Engineer: The target is a bacterial protein-glutamate methylesterase: MPEGFTSSFAANLDTFCRLKVTEGTDGAPVLPGHALIAPGGKHTLIKRTNDHYFIEVRDGPLVSRHRPSVDVLFRSGARYAGPNAIGVILTGMGDDGAQGMKEMHDAGAYTFAQDEHTCVVFGMPGEAIKLGGVKQVLPLEQIGPALLQQCRMPVAASSRP

The starting nanobody, numbered sequentially along its chain, is: EVQLVESGGGLVQPGGSLRLSCAASGRASLDFYAAWYRQAPGKGRELVAGIDGLGSTDYADSVKGRFTISRDNAKNTLYLQMNSLRPEDTAVYYCVAVAGDVGIIGGSGIILIRYWGQGTLVTVSS

Computed backbone of the complex, before any changes:
Amino acid sequence: MPEGFTSSFAANLDTFCRLKVTEGTDGAPVLPGHALIAPGGKHTLIKRTNDHYFIEVRDGPLVSRHRPSVDVLFRSGARYAGPNAIGVILTGMGDDGAQGMKEMHDAGAYTFAQDEHTCVVFGMPGEAIKLGGVKQVLPLEQIGPALLQQCRMPVAASSRP
Amino acid sequence: EVQLVESGGGLVQPGGSLRLSCAASGRASLDFYAAWYRQAPGKGRELVAGIDGLGSTDYADSVKGRFTISRDNAKNTLYLQMNSLRPEDTAVYYCVAVAGDVGIIGGSGIILIRYWGQGTLVTVSS
Repeated sequence: MPEGFTSSFAANLDTFCRLKVTEGTDGAPVLPGHALIAPGGKHTLIKRTNDHYFIEVRDGPLVSRHRPSVDVLFRSGARYAGPNAIGVILTGMGDDGAQGMKEMHDAGAYTFAQDEHTCVVFGMPGEAIKLGGVKQVLPLEQIGPALLQQCRMPVAASSRP
Repeated sequence: EVQLVESGGGLVQPGGSLRLSCAASGRASLDFYAAWYRQAPGKGRELVAGIDGLGSTDYADSVKGRFTISRDNAKNTLYLQMNSLRPEDTAVYYCVAVAGDVGIIGGSGIILIRYWGQGTLVTVSS
């Protein structure tokens, strides 16, 4: 088991389903039942052609002092997936992801942040909450069940990208 | 490439039965979360039935006892067995799957994406 993947969120989801976890490569499809790990040292973006999603892995400057940056990932989710996306921001130092999560929220995605009590470092989730980009704040162990519950909510006729 | 292809819709009399199928094509898996939604004329889309990766199911109150969701992992196919159909079950039925996560190493930011099929029409009428 790769220790860098054993984020508390992935472990929480694994109690409800078995995800196939692989490191992302440029052009890899985003598939139901699979999790892609953004490789270190480069940025990972979600892209869409027609109704098919894939990732793009590319070089670039640091964003929010990070590479890969959560802001780069979330911004691409807002642009290419909009209301079909669900975003989660977890414990981390700094403010990476906060602006991107706001953009996802404003594009109609449902957004979760880990609460202060369960965070090792309440930086990234705290900053996302301050910007108003977070729909629901929860303890880490409750995010997985809430995510599944959100997937079961009624969807308005105009909720598709 | 991911495609969700529904089939099995049609015209049926009240009290009749239909079985809907949703085949996931390509390298897609229905093991994470898959569901049937429906949209009646003039209404929003509502959950009919869902099944998660461990096989736990959930049903709308209006279909409990009449509809059964199931999944065949070997065929990568989701099913909805609809019995005792009523005129109010008339709707376009959609297959939905949550496409995988894209996560940053260290687990700080994660995105999930919902995929929708094109829908299959079920009409329940005399």

Analyst: All structures and outcomes here are computed predictions, with no experimental check.

Engineer: Round one changes the binder's leucine 54 to glycine in CDR2 and isoleucine 111 to valine in CDR3. Leu54 touches target Phe16, while Ile111 sits among target Ile46, Leu73, Phe74 and Met104. What happens?

Analyst: The variant scores level with the start, which remains the working design. Gly54 has no steady target contact. Val111 keeps the same hydrophobic neighbours, which probably lets it stand in for isoleucine.

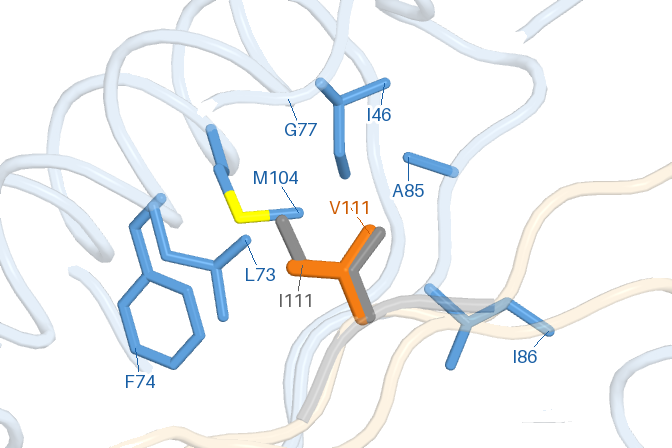
Isoleucine 111 to valine, with the old side chain gray, the new one orange and target residues, including Ile46, Leu73, Phe74 and Met104, blue. Only one of the repeated predictions is pictured each time, with dashes for its possible hydrogen bonds; the text counts only contacts that most of the models share.

Engineer: What about tyrosine 115 to leucine in CDR3? The tyrosine lies against target Tyr53 and hydrogen-bonds to the backbones of Val30 and Tyr53.

Analyst: Predicted affinity rises, and the substitution is kept. Leu115 gives up those bonds and contacts target Leu31, Pro32 and Tyr53. Elsewhere, binder Asp52 gains a salt bridge to target Arg152, and binder Val2 loses its contacts. A smaller aliphatic side chain may fit this largely nonpolar patch more comfortably.

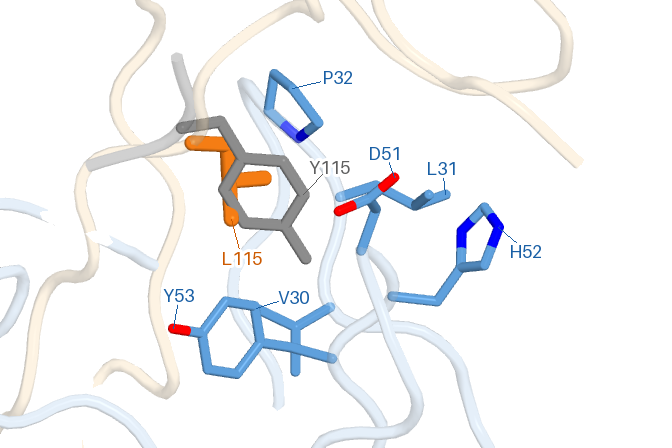
Tyrosine 115 to leucine, with target Val30, Leu31, Pro32 and Tyr53.

Engineer: Round three takes glycine 100 to isoleucine in CDR3. The glycine only grazes target Val30, His34, Ala35 and Leu36.

Analyst: Predicted binding is about the same, so the working design stands. Ile100 reaches target Leu19 and Ala35 and forms backbone hydrogen bonds with His34 and Leu36. The contacts don't explain why this brings no gain.

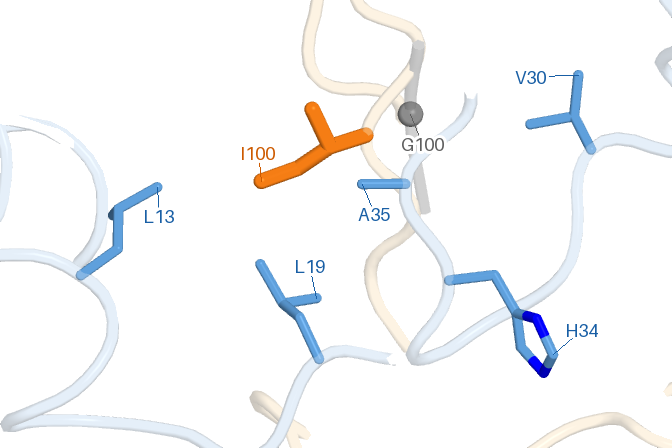
Glycine 100 to isoleucine, with target Leu19, Val30, His34 and Ala35.

Engineer: And leucine 54 to glycine together with glycine 100 to isoleucine? Leu54 now just brushes target Arg18, and Gly100 has the same faint contacts as before.

Analyst: The pair scores above the working design and replaces it. Ile100 repeats its round-three contacts and adds target Phe5, while Gly54 skims target Asp14 and Thr15. Neither substitution helps in its earlier setting, so the benefit appears to depend on the combination. Perhaps removing the leucine lets the loops settle differently.

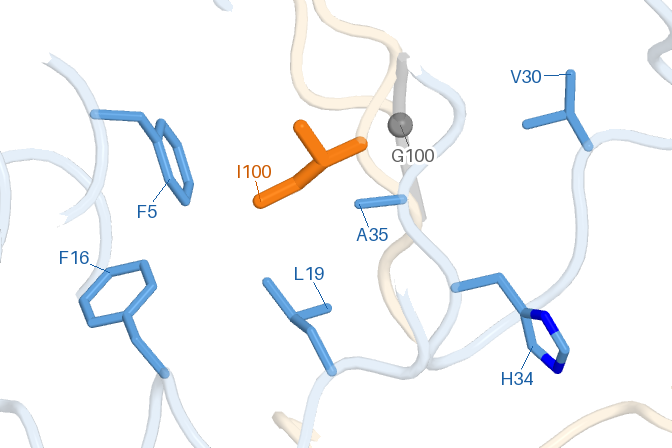
Glycine 100 to isoleucine, with target Phe5, Leu19, His34 and Ala35.

Engineer: How does glycine 107 to aspartate fare? This CDR3 glycine makes only glancing contact with target Pro2 and Leu90.

Analyst: The modelled interface deteriorates, and glycine stays. Asp107 meets target Phe9, binder Phe32 loses contacts, and the salt bridge from binder Asp58 to target Arg152 disappears. A charge is probably unwelcome in these nonpolar surroundings, or the loop may need glycine's flexibility.

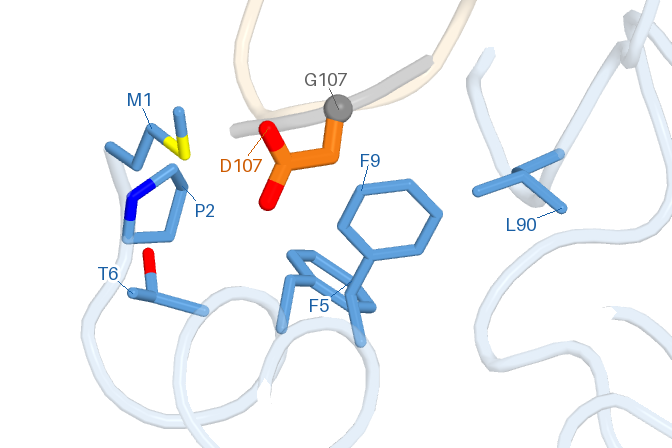
Glycine 107 to aspartate, with target Pro2, Phe5, Phe9 and Leu90.

Engineer: Round six changes leucine 115 to valine, where the leucine touches target Leu31, Pro32 and Tyr53.

Analyst: Predicted affinity holds steady, and Leu115 is retained. Of those neighbours, valine reaches only Pro32. That suggests leucine's advantage over tyrosine owes more to shedding the bulky, hydroxyl-bearing ring than to covering the whole patch.

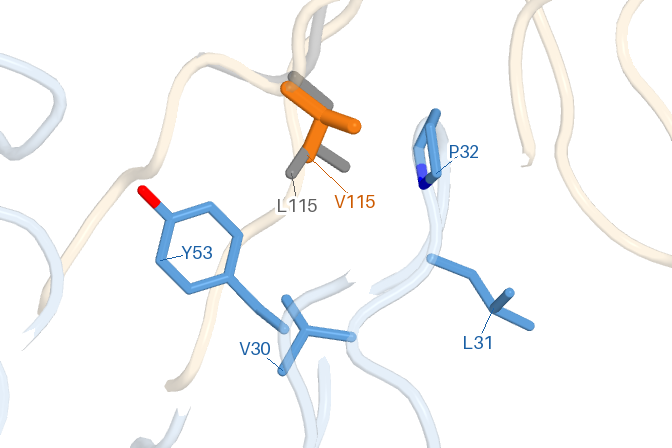
Leucine 115 to valine, with target Val30, Leu31, Pro32 and Tyr53.

Engineer: Next come serine 108 to glycine, leucine 112 to isoleucine and arginine 114 to alanine, all in CDR3. On the target, Ser108 touches Met124 and hydrogen-bonds to Thr91's backbone. Leu112 contacts Ile86, Leu147 and Cys151, while Arg114 touches Val155 and bonds to Gln150's backbone.

Analyst: This variant is predicted to bind worse and is dropped. Backbone pairing with target Leu90, Ile86 and Asn84 survives, but of the side-chain contacts you name, only that with Leu147 remains. Backbone pairing alone seems unable to compensate, though no single substitution can be blamed.

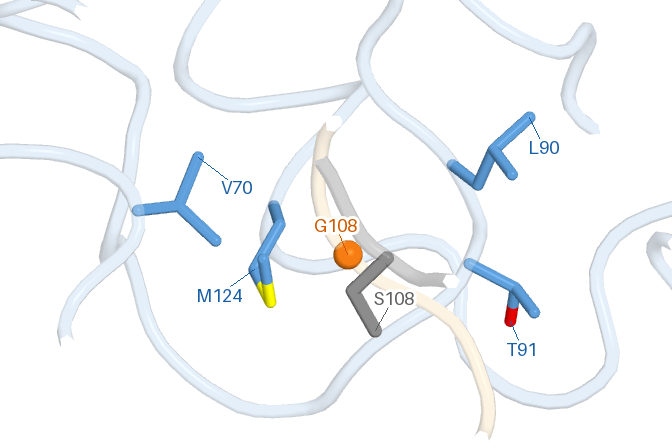
Serine 108 to glycine, with target Val70, Leu90, Thr91 and Met124.

Engineer: What does isoleucine 105 to proline do? This CDR3 isoleucine hardly reaches target Ala38.

Analyst: The modelled interface improves, and Pro105 joins the working design. It lightly brushes target Pro68, and binder Ala99 gains contact with target Val30. So little direct contact explains little, but proline restricts the backbone and may hold the loop in a favorable shape.

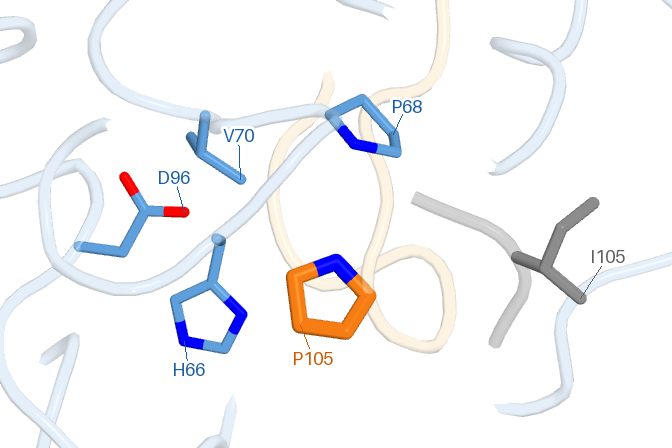
Isoleucine 105 to proline, with the old binder laid onto the new pose, beside target His66, Pro68, Val70 and Asp96.

Engineer: Round nine combines aspartate 31 to serine in CDR1 with valine 98 to isoleucine and aspartate 101 to valine in CDR3. Asp31 touches target Arg18, Val98 pairs its backbone with target Gly33, and Asp101 rests against target Ile46.

Analyst: The combination is predicted to bind better, and all three carry forward. Ser31 still touches Arg18, and Ile98 adds target Cys151. Val101 nestles among target Val30, Ile46, Ile55 and Leu73. Burying a carboxylate among such residues is costly, so replacing it is a plausible source of the gain, although this round doesn't isolate it.

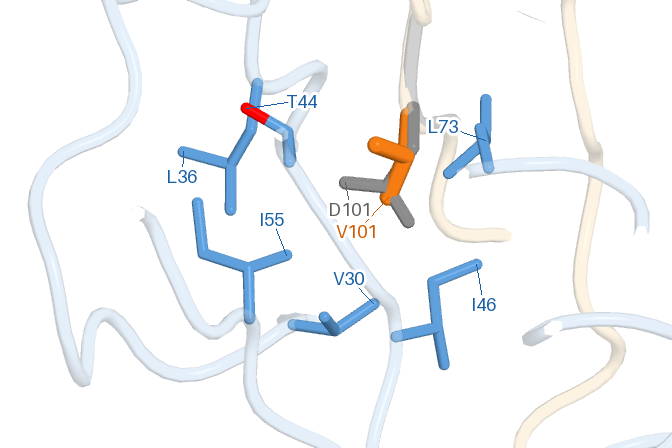
Aspartate 101 to valine, with target Val30, Ile46, Ile55 and Leu73.

Engineer: And tyrosine 33 to histidine in CDR1? The tyrosine leans on target Leu148 and Cys151.

Analyst: The two score alike, so Tyr33 stays. Histidine keeps Leu148 and trades Cys151 for target Arg152. Either ring seems able to lie along this helix.

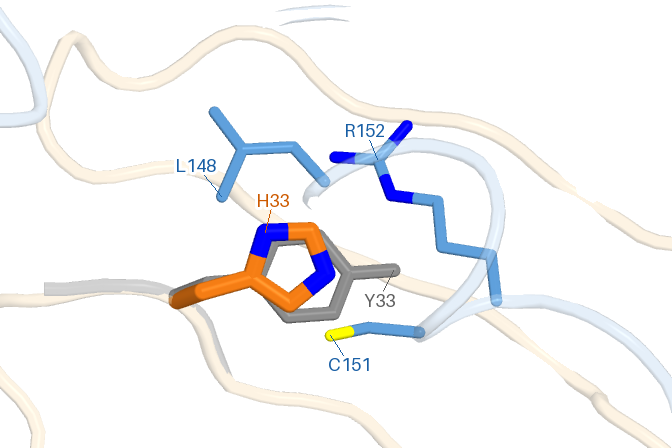
Tyrosine 33 to histidine, with target Leu148, Cys151 and Arg152.

Engineer: Round eleven has isoleucine 100 to valine, arginine 114 to lysine and leucine 115 to tyrosine. Ile100 contacts target Phe5, Phe9, Leu19 and Ala35. Arg114 bonds to the target backbone at Pro83 and Gln150, and Leu115 covers target Leu31, Pro32 and Tyr53.

Analyst: Predicted affinity falls, and none is kept. Val100 loses the phenylalanines, Lys114 bonds to target Met153's backbone instead, and Tyr115 loses Leu31 while bonding to Tyr53's backbone. Round two makes tyrosine a suspect, but the other substitutions could contribute.

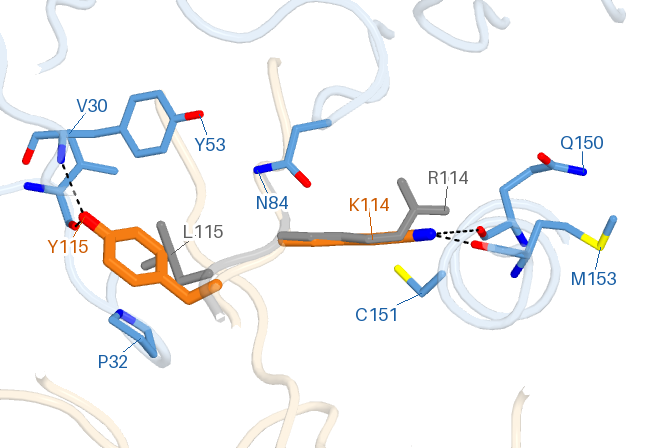
Arginine 114 to lysine and leucine 115 to tyrosine, with target Pro32, Tyr53, Asn84, Gln150 and Met153.

Engineer: What about isoleucine 104 to leucine in CDR3? The isoleucine sits against target Pro68, Ser69 and Val70.

Analyst: There is no real change in predicted binding, and Ile104 remains. Leucine contacts target Ala38 and Pro39 instead, apparently exchanging one patch for another of similar value.

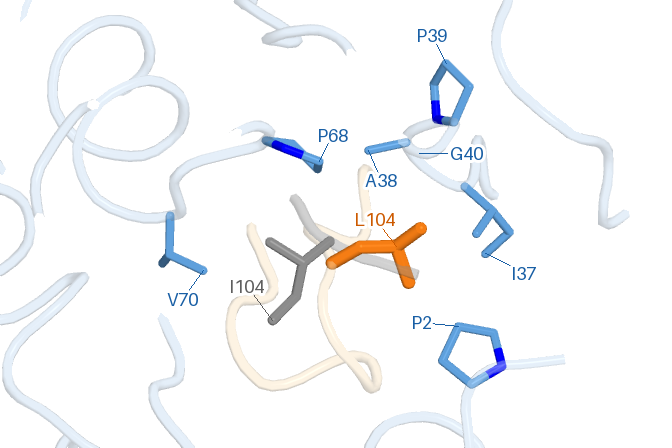
Isoleucine 104 to leucine, with target Ala38, Pro39, Pro68 and Val70.

Engineer: Round thirteen pairs isoleucine 98 to asparagine with serine 108 to threonine. Ile98 touches target Cys151. Ser108 contacts target Leu90 and Met124 and bonds to Thr91's backbone.

Analyst: It scores below the working design and is set aside. Both positions keep their backbone pairing, but Asn98 loses Cys151, and Thr108 loses Met124 and the Thr91 bond. Threonine's extra methyl may misplace the hydroxyl, or asparagine may be too polar for its site. Their effects can't be separated here.

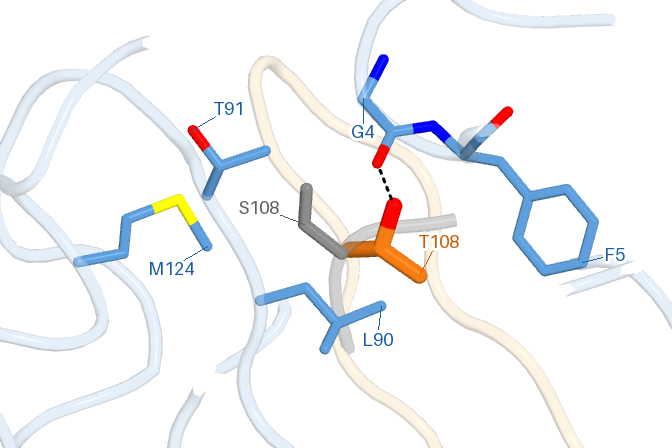
Serine 108 to threonine, with target Phe5, Leu90, Thr91 and Met124.

Engineer: How about glycine 54 to histidine? The glycine's backbone now hydrogen-bonds to target Thr15.

Analyst: Predicted affinity is essentially unchanged, so glycine stays. His54 touches target Asp14 and Cys17 and bonds to Asp14's backbone, while binder Phe32 and Gly53 lose their links to Thr15. The gains and losses probably cancel.

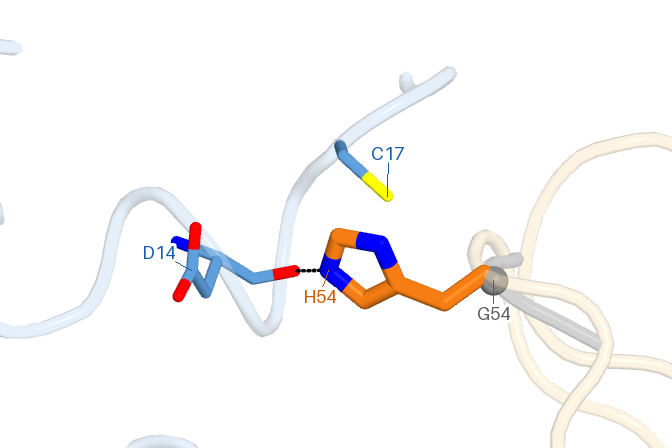
Glycine 54 to histidine, with target Asp14 and Cys17.

Engineer: And isoleucine 98 to valine alone? The isoleucine touches target Cys151 and pairs its backbone with target Gly33.

Analyst: That scores on a par with the working design, which keeps Ile98. Valine holds the Gly33 bond but loses Cys151, which binder Leu112 picks up. Reaching Cys151 from position 98 therefore looks dispensable, and round nine's gain more likely comes from position 101, position 31 or both.

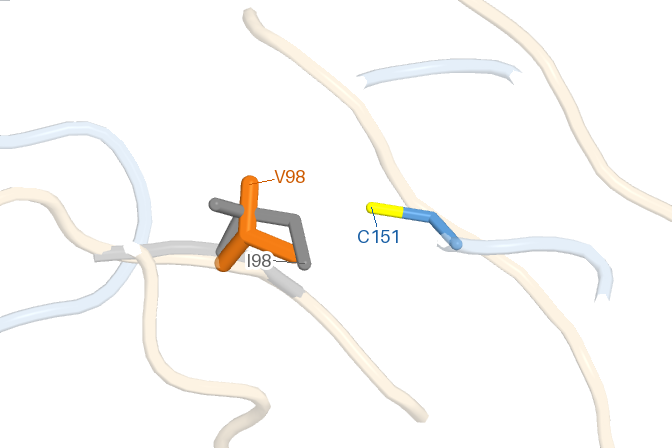
Isoleucine 98 to valine, with target Cys151.

Engineer: Which design comes out best overall?

Analyst: The one from round nine, which scores far above the start. It carries Ser31, Gly54, Ile98, Ile100, Val101, Pro105 and Leu115, and its interface is predicted with confidence.

Its sequence is: EVQLVESGGGLVQPGGSLRLSCAASGRASLSFYAAWYRQAPGKGRELVAGIDGGGSTDYADSVKGRFTISRDNAKNTLYLQMNSLRPEDTAVYYCVAIAIVVGIPGGSGIILIRLWGQGTLVTVSS

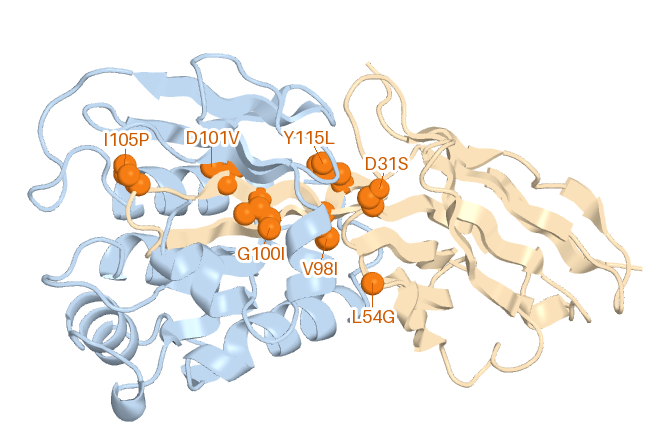
The whole final complex, with the target pale blue, the binder pale orange and side chains that differ from the start as orange spheres.

Engineer: So what does this target want from a binder?

Analyst: The predictions favor a long CDR3 that pairs with the target's backbone, around His34 to Ala38 and Asn84 to Leu90, and sets aliphatic side chains against its hydrophobic residues. On the binder, that means Ile100, Val101 and Ile111, with leucine or valine at 115 and proline at 105, which probably shapes the loop. Ile100 shows a benefit only once Leu54 is replaced. Ser108 and Arg114 supply side-chain hydrogen bonds to the target backbone and look worth keeping, as does Leu112, though that evidence comes from combined substitutions.

Outside CDR3, binder Phe32 and Tyr33 add aromatic contacts, and Asp58 forms a salt bridge with target Arg152. There is room in the binder for histidine at 33 or 54, valine at 98 and leucine at 104. The predictions argue against aspartate at 107 and tyrosine at 115 and, less certainly, against aspartate at 101, asparagine at 98, and glycine or threonine at 108.